Interviewer: A tyrosine stands in the middle of this site, on a helix lined with arginines. What are the proteins?

The target, an OsmC family protein from an Actinomycetes bacterium: MSPQPKRTAFEVTLDREGVLCAQGETLPLEEAWTPEHLVLAALARCSLTSLAYHARRGRLELEASAHSVGAVGRREDGSWGFLEIECRVEAGLEPAPAGDELPTLLERAERGCFVGASLRPKPTYSWQVNGEHVP

The starting minibinder: SAEIARKLRDAAAEMKHMMIQGDEEGLSAEEKMEYLDSVPADLRKSMSEEIVQAFYDKWSEKIKESQ

In silico complex, binder last:
Amino acid sequence: MSPQPKRTAFEVTLDREGVLCAQGETLPLEEAWTPEHLVLAALARCSLTSLAYHARRGRLELEASAHSVGAVGRREDGSWGFLEIECRVEAGLEPAPAGDELPTLLERAERGCFVGASLRPKPTYSWQVNGEHVP
Amino acid sequence: SAEIARKLRDAAAEMKHMMIQGDEEGLSAEEKMEYLDSVPADLRKSMSEEIVQAFYDKWSEKIKESQ
């Protein structure tokens, strides 16, 4: 027997004054926040949230920051959109993960980022953990 | 304060993610409650028990409703 697909619905409104609203809370849209910035911000936030989830599942304490970058232009198929998207994450993990624990954690965090999984092109990740780049 | 508000927002975002990802991983309600139990301990380091209890009650109820 196949399980029924689970769906979690999200809703955002944007009014004439540029105010975003979700679940009764507002986010005033300042001039610097272009739609492209909001996509990159969503990617950064989702990536850190996914990392935090998987770190807690692994009983690791986490402090992290993210820096999303992307460029918009004309793709090879003639359409316009993001040409590349990158999320650069700096993380401190305690205790330090051993052996294959770290690459496994990062793979799960990347796969578990719902925003990243929805973007085209697929974002690439640059990980720096406890002061070291992770290939 | 702004730091307390940020920590609560981050904890809430993490819990929302857990509700989705935990279902995908097949977590039982008990396992979700264990996850939730670890979050207030972190929050108590920086905020009052009243605020922590309110957070816990909210998410405990959401887990129970999702069964």
């Amino acid at each position: 027997m196949s399980p029924q697909p689970k769906r979690t619905a999200f809703e955002v409104t944007l009014d004439r004054e540029g105010v975003l609203c979700a679940q009764g809370e507002t986010l005033p849209l300042e001039e610097a926040w272009t739609p492209e910035h909001l996509v990159l911000a969503a990617l950064a936030r989702c990536s850190l949230t996914s990392l935090a989830y998987h770190a807690r599942r692994g009983r690791l304490e986490l402090e992290a920051s993210a820096h999303s970058v992307g460029a918009v232009g004309r793709r090879e198929d003639g359409s316009w959109g993001f040409l590349e998207i990158e999320c650069r994450v700096e993380a401190g993990l305690e205790p330090a993960p051993a052996g294959d624990e770290l690459p496994t954690l990062l793979e799960r965090a990347e796969r578990g980022c719902f925003v990243g999984a929805s973007l085209r092109p697929k974002p690439t990740y640059s990980w720096q953990v406890n002061g070291e780049h992770v290939p | 304060s702004a730091e307390i508000a940020r920590k609560l927002r981050d904890a809430a975002a993490e819990m929302k993610h857990m509700m989705i990802q935990g279902d995908e991983e097949g977590l039982s309600a008990e396992e979700k409650m264990e996850y939730l139990d670890s979050v207030p301990a972190d929050l108590r380091k920086s905020m009052s028990e009243e605020i922590v209890q309110a957070f816990y009650d909210k998410w405990s109820e959401k887990i129970k409703e999702s069964q």

Designer: That tyrosine is the target's Y53, with R56 and R57 about a turn along. The binder's first helix lies across Y53 and reaches target F114, while its second helix meets R56. Every structure and binding outcome here is computed, not measured.

Interviewer: What happens with M18Q, Y35A and K45E together?

Designer: Predicted binding is much weaker, with no reliable pose. Binder M18 rests on target Y53, and binder Y35 covers Y53, R56 and R57, whereas binder K45 only grazes target E61. Losing the large ring and making position 18 polar could strip that packing, but the swaps can't be judged separately.

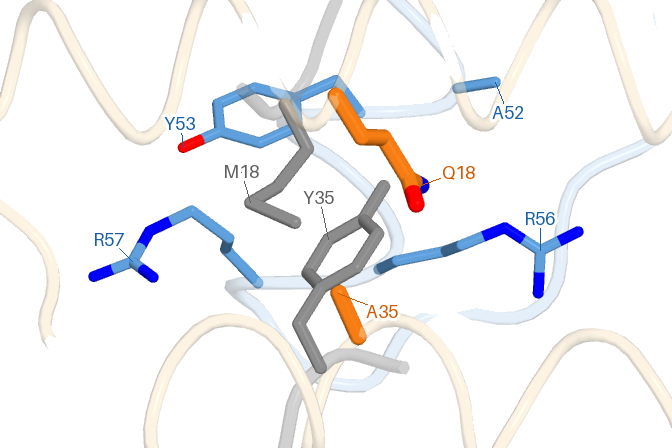
Y35A and M18Q near target Y53, R56 and R57, with old side chains in gray, new ones in orange and target residues in blue. Dashes in these pictures mark polar contacts in a single prediction; some don't hold up in repeat predictions, and the text doesn't count them.

Interviewer: And H17Y, in the first helix?

Designer: This gives stronger predicted binding and becomes the working design. Like histidine, the tyrosine packs against target T49, S50, Y53 and F114, but it also reaches G112 and hydrogen-bonds to S50 and the G112 backbone. The longer, hydroxyl-tipped side chain probably finds partners that histidine misses. Elsewhere, binder E34 gains a salt bridge to target R59, and binder Q21 leaves target H54.

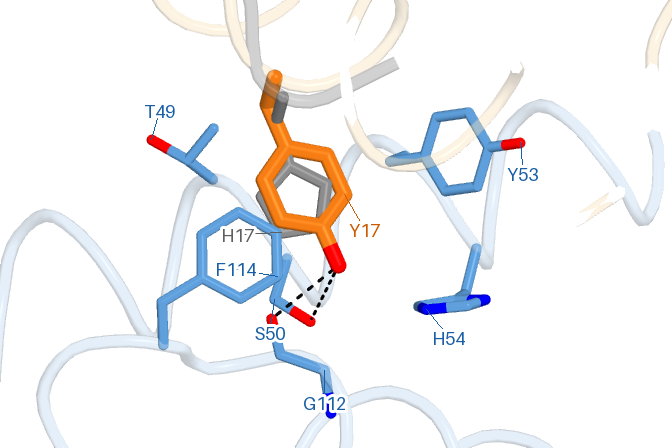
H17Y among target T49, S50, Y53, G112 and F114.

Interviewer: How does it fare with D10T, E14A and Y17I?

Designer: Predicted binding falls far below the working design's, and no dependable pose emerges. The swaps remove the acids that pair with target R45 and R56, along with the ring and hydroxyl at binder position 17. Any of those losses could contribute.

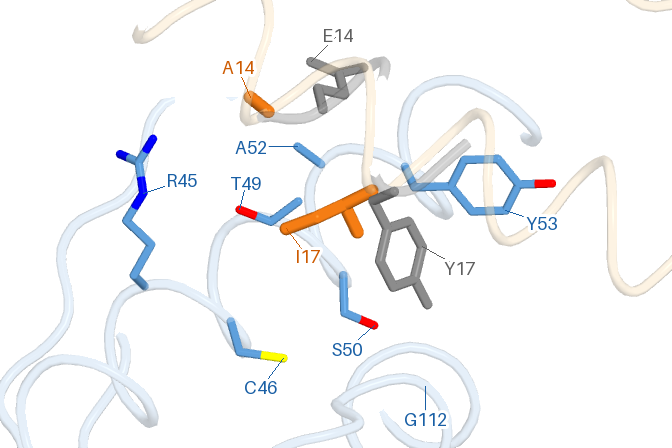
Y17I and E14A laid onto the earlier pose, near target T49, S50, A52 and Y53.

Interviewer: What about A13Q alone?

Designer: Predicted binding is essentially unchanged, so A13 stays. The alanine just brushes target R45 and T49, while glutamine packs on R45, and binder K45 gains a salt bridge to target E61. However, R45 loses its bonds to binder R9 and D10, so the changes may cancel.

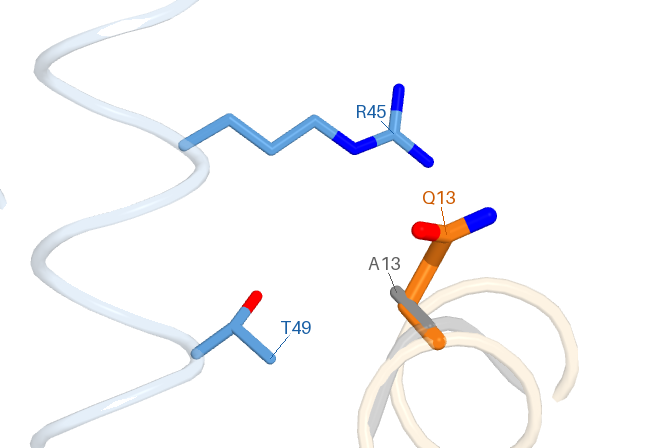
A13Q beside target R45 and T49.

Interviewer: Take E25R with K45H.

Designer: The pair makes predicted binding far weaker, and the placement is uncertain. Binder E25 packs against and hydrogen-bonds to target Y53, and forms a salt bridge with R57. An arginine there would face a like charge. That is a plausible cause, though the histidine near target E61 arrives with it.

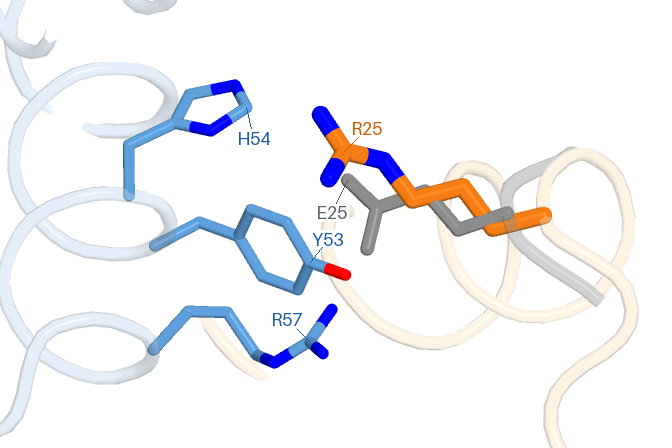
E25R laid onto the earlier pose, near target Y53, H54 and R57.

Interviewer: And M18A with D42E?

Designer: Weaker predicted binding. The alanine still touches target Y53 and the glutamate keeps the salt bridge to R56, but hydrogen bonds from binder R9 to target R45 and from binder S38 to R56 disappear. Alanine may cover the ring less well, or the longer acid may disturb the arrangement around R56.

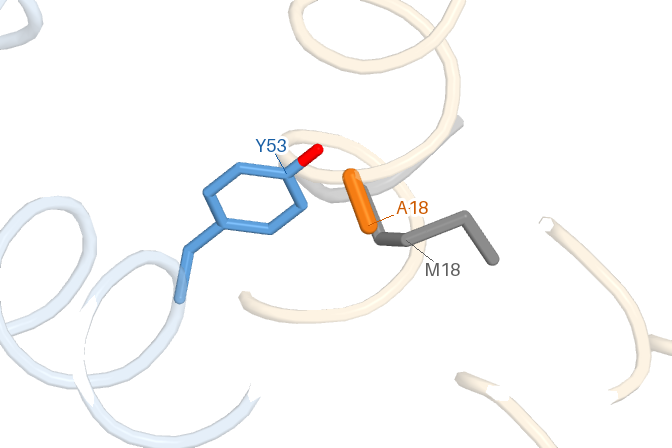
M18A beside target Y53.

Interviewer: What does K58E do, over in the third helix?

Designer: It leaves predicted binding about level and isn't kept. Neither residue has a lasting contact with the target, which probably explains why reversing the charge matters so little. The backbone hydrogen bond between binder R9 and target R45 is lost without evident cost.

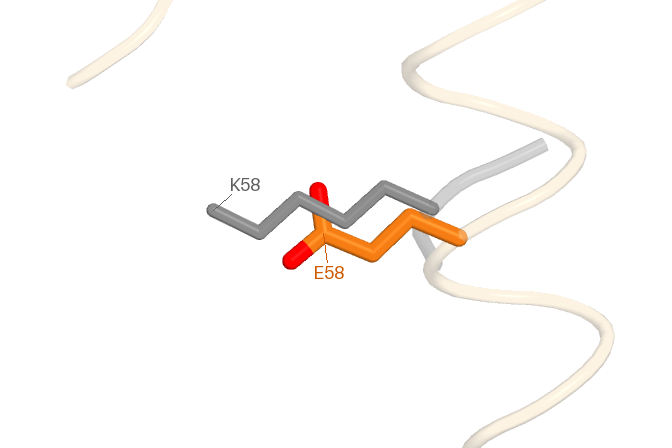
K58E, with no target residue close enough to be drawn.

Interviewer: And L27E, in the loop after the first helix?

Designer: Predicted binding becomes much weaker, with no trustworthy pose. Binder L27 packs against target R57. An acid beside an arginine sounds attractive, but arginine also has a hydrocarbon stem that leucine can cover. I infer that this nonpolar packing, or leucine's support of the loop, is worth more than another charge.

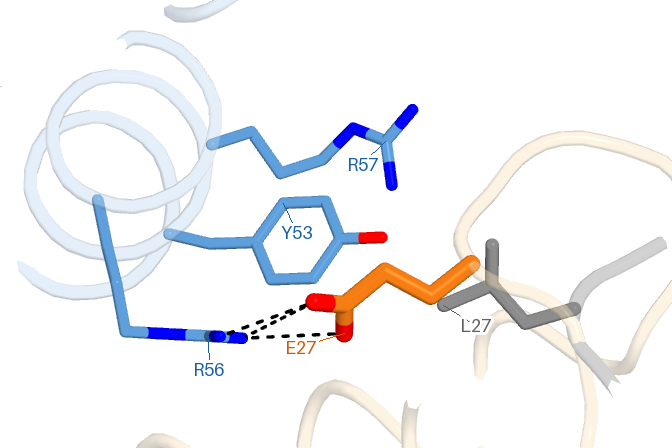
L27E near target Y53, R56 and R57.

Interviewer: How do Q21I, D23S and Y35M work out?

Designer: They weaken predicted binding greatly and leave the pose unresolved. In the working design, binder Q21 lies on target Y53, D23 pairs with target K6, and Y35 spans Y53, R56 and R57. Methionine may be a poor substitute for that flat ring, but the lost acid and the branched isoleucine are also candidates.

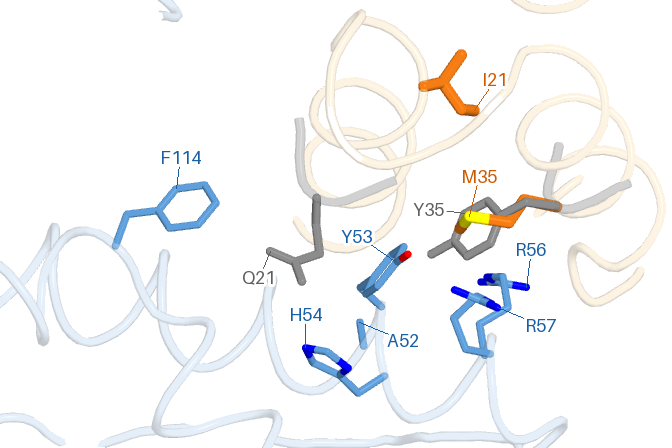
Y35M and Q21I laid onto the earlier pose, near target Y53, R56, R57 and F114.

Interviewer: What about E14D, E25R and Y35H?

Designer: Far weaker predicted binding, without a convincing pose. This shortens the acid that reaches target R56, reverses the charge facing R57, and shrinks the ring lying against both. Each design that replaces binder E25 or Y35 has fared badly, though always with other swaps present.

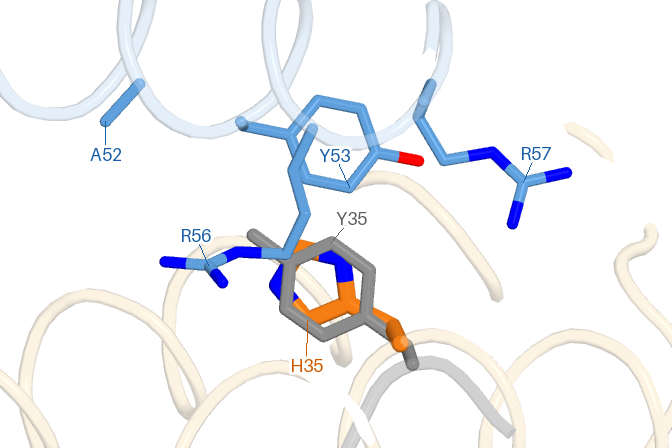
Y35H near target A52, Y53, R56 and R57.

Interviewer: Suppose A13Q comes with P40A and S60A.

Designer: Predicted binding is stronger, and all three enter the working design. Q13 now packs on target R45 and hydrogen-bonds to it, while the links from binder R9 to R45 and binder E34 to target R59 drop out. Positions 40 and 60 make no regular target contact before or after. Alanine favors helices, so those swaps might steady the binder's second and third helices.

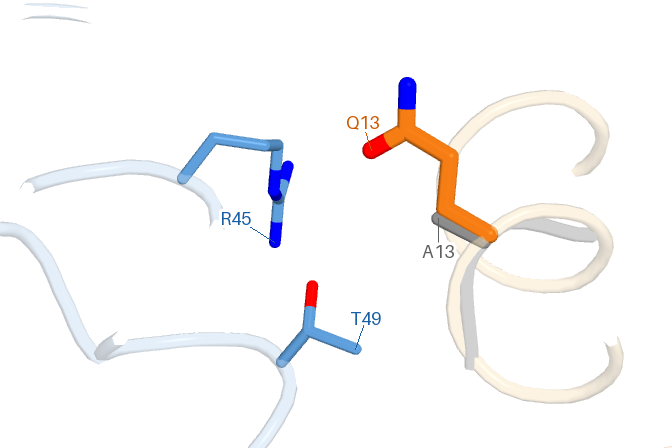
A13Q next to target R45 and T49.

Interviewer: What if Q13A then restores the alanine?

Designer: There is no real change in predicted binding, and the working design keeps Q13. Alanine gives up the contacts with target R45 and merely skims T49. Since glutamine makes little difference in either background, the preceding gain probably comes from P40A, S60A or both, which the contacts don't explain.

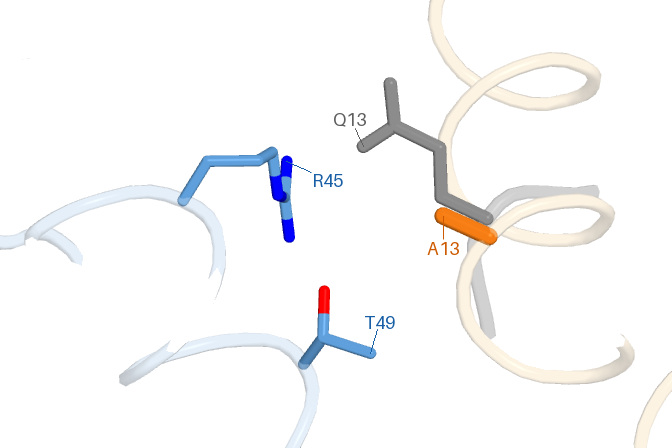
Q13A beside target R45 and T49.

Interviewer: And Q21M?

Designer: Predicted binding holds about steady, so Q21 remains. Methionine keeps the packing on target Y53 and adds F114. A flexible nonpolar chain suits those rings, yet the extra contact brings no clear benefit.

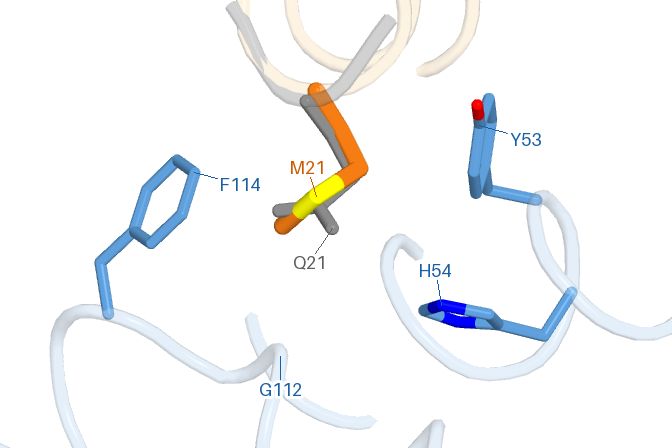
Q21M near target Y53 and F114.

Interviewer: What comes of D23E?

Designer: Much the same predicted binding, and it isn't adopted. Both acids form a salt bridge with target K6, although only aspartate also packs against it. A flexible lysine on a loop can presumably accommodate either length.

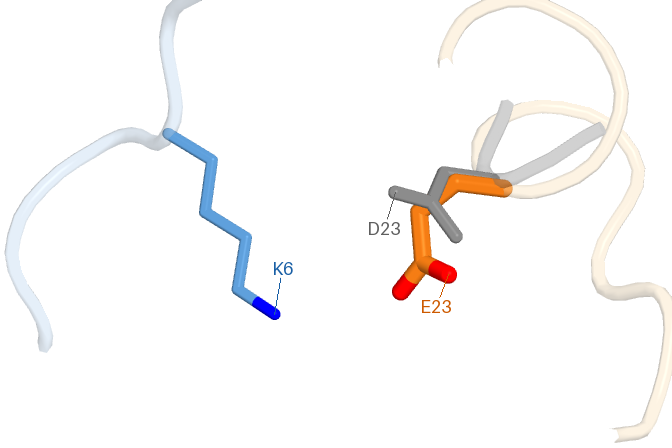
D23E beside target K6.

Interviewer: Now Y17H, G22Y and D42Y together?

Designer: With these, predicted binding is much weaker. Histidine retains most of the packing but loses target G112 and the hydrogen bonds there and at S50, undoing the earlier gain. Binder G22 grazes target Y53, yet its replacement finds no stable contact. Y42 hardly reaches target R56, where aspartate has a salt bridge. How the loss divides among them is unknown.

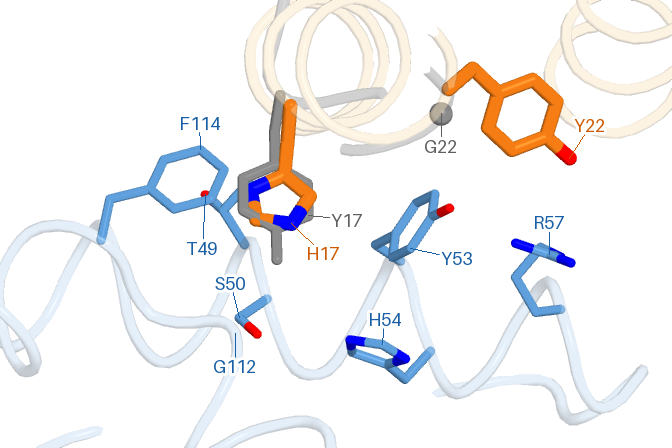
Y17H and G22Y near target S50, Y53, G112 and F114.

Interviewer: What does E14P do?

Designer: It makes predicted binding far weaker. Binder E14 packs on target A52 and pairs with R56, and proline does neither. Binder Y17 also slips off target G112, and Y35 off R57. Proline lacks the backbone NH that a helix uses, so distortion may add to the cost of losing the acid.

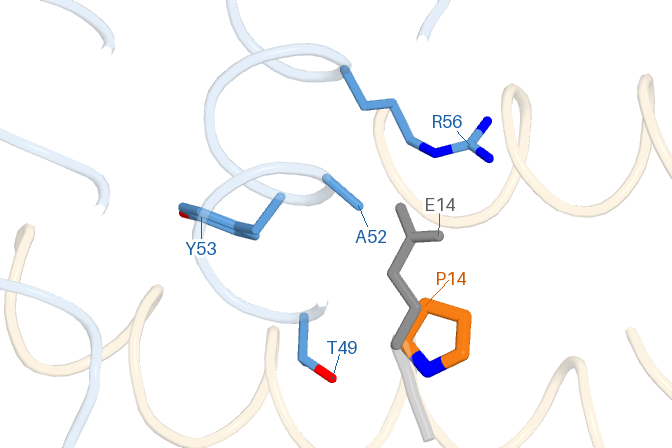
E14P near target T49, A52, Y53 and R56.

Interviewer: And D42S with S46A?

Designer: Predicted binding comes out stronger, making this the working design. Serine replaces the salt bridge to target R56 with a hydrogen bond, and binder Q13 gains packing on target T49. Binder position 46 stays off the interface, where alanine may help the helix. Neither swap is isolated, but position 42 evidently can do without a charge.

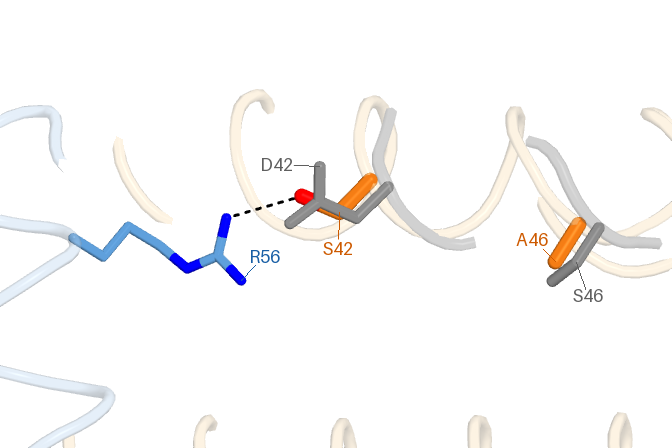
D42S and S46A, with target R56.

Interviewer: How about S38W and V39R?

Designer: The result is much weaker predicted binding. Tryptophan packs on target R56 and R59, but the hydrogen bonds that binder S38 makes to R56 vanish, as does the one from S42. Arginine still packs on R56, as valine does, but brings a positive charge close to it. Crowding and repulsion could both be involved.

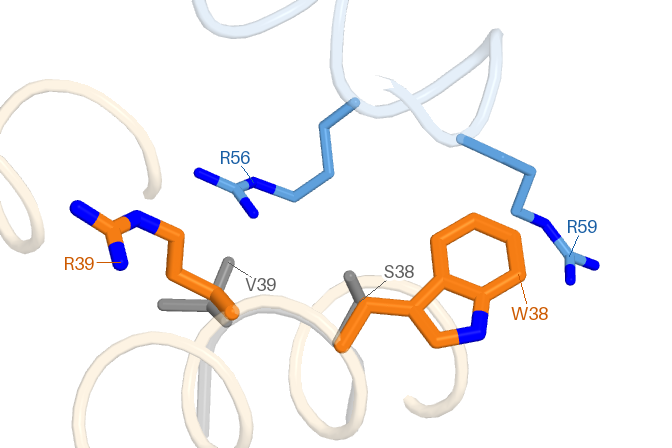
S38W and V39R beside target R56 and R59.

Interviewer: Which design is best overall?

Designer: The one carrying A13Q, H17Y, P40A, D42S, S46A and S60A. Its predicted binding is far stronger than the starting binder's, and its interface is modelled with confidence.

Its sequence is: SAEIARKLRDAAQEMKYMMIQGDEEGLSAEEKMEYLDSVAASLRKAMSEEIVQAFYDKWAEKIKESQ

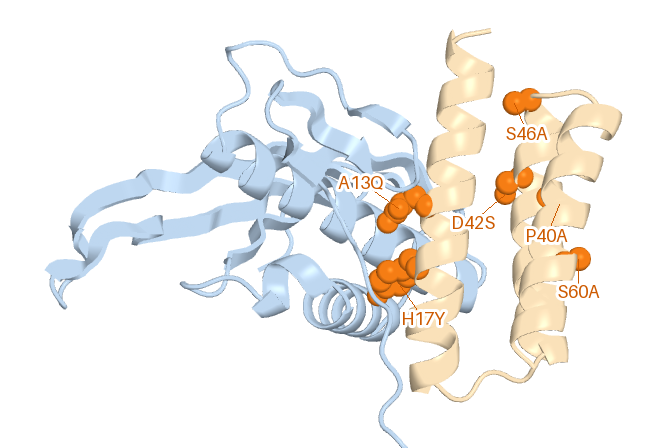
The final complex, with the target in pale blue, the binder in pale orange and side chains that differ from the start as orange spheres.

Interviewer: So what does this target want from a binder?

Designer: The predictions favor close packing around target Y53, with well-placed polar partners for R56 and R57. The clearest gain is tyrosine at binder position 17, whose ring meets Y53 and F114 and whose hydroxyl can reach S50 and the G112 backbone. Leucine at binder 27, against R57, fares far better than glutamate.

They also favor keeping binder E14 facing R56, E25 facing R57, and M18 and Y35 on Y53, though that evidence comes from combined swaps or a proline. Binder I20 covers target T8 and F114 but is never varied. Around R56, the best design uses small side chains: serines at 38 and 42 for hydrogen bonds and valine at 39 for packing. Positions 13, 21 and 23 tolerate the single swaps tried, and helix-friendly alanines away from the interface accompany gains.

The things to avoid, on these predictions, are proline at 14, an acid at 27, and combinations that remove the ring at 35, crowd R56 or put positive charge beside the target's arginines.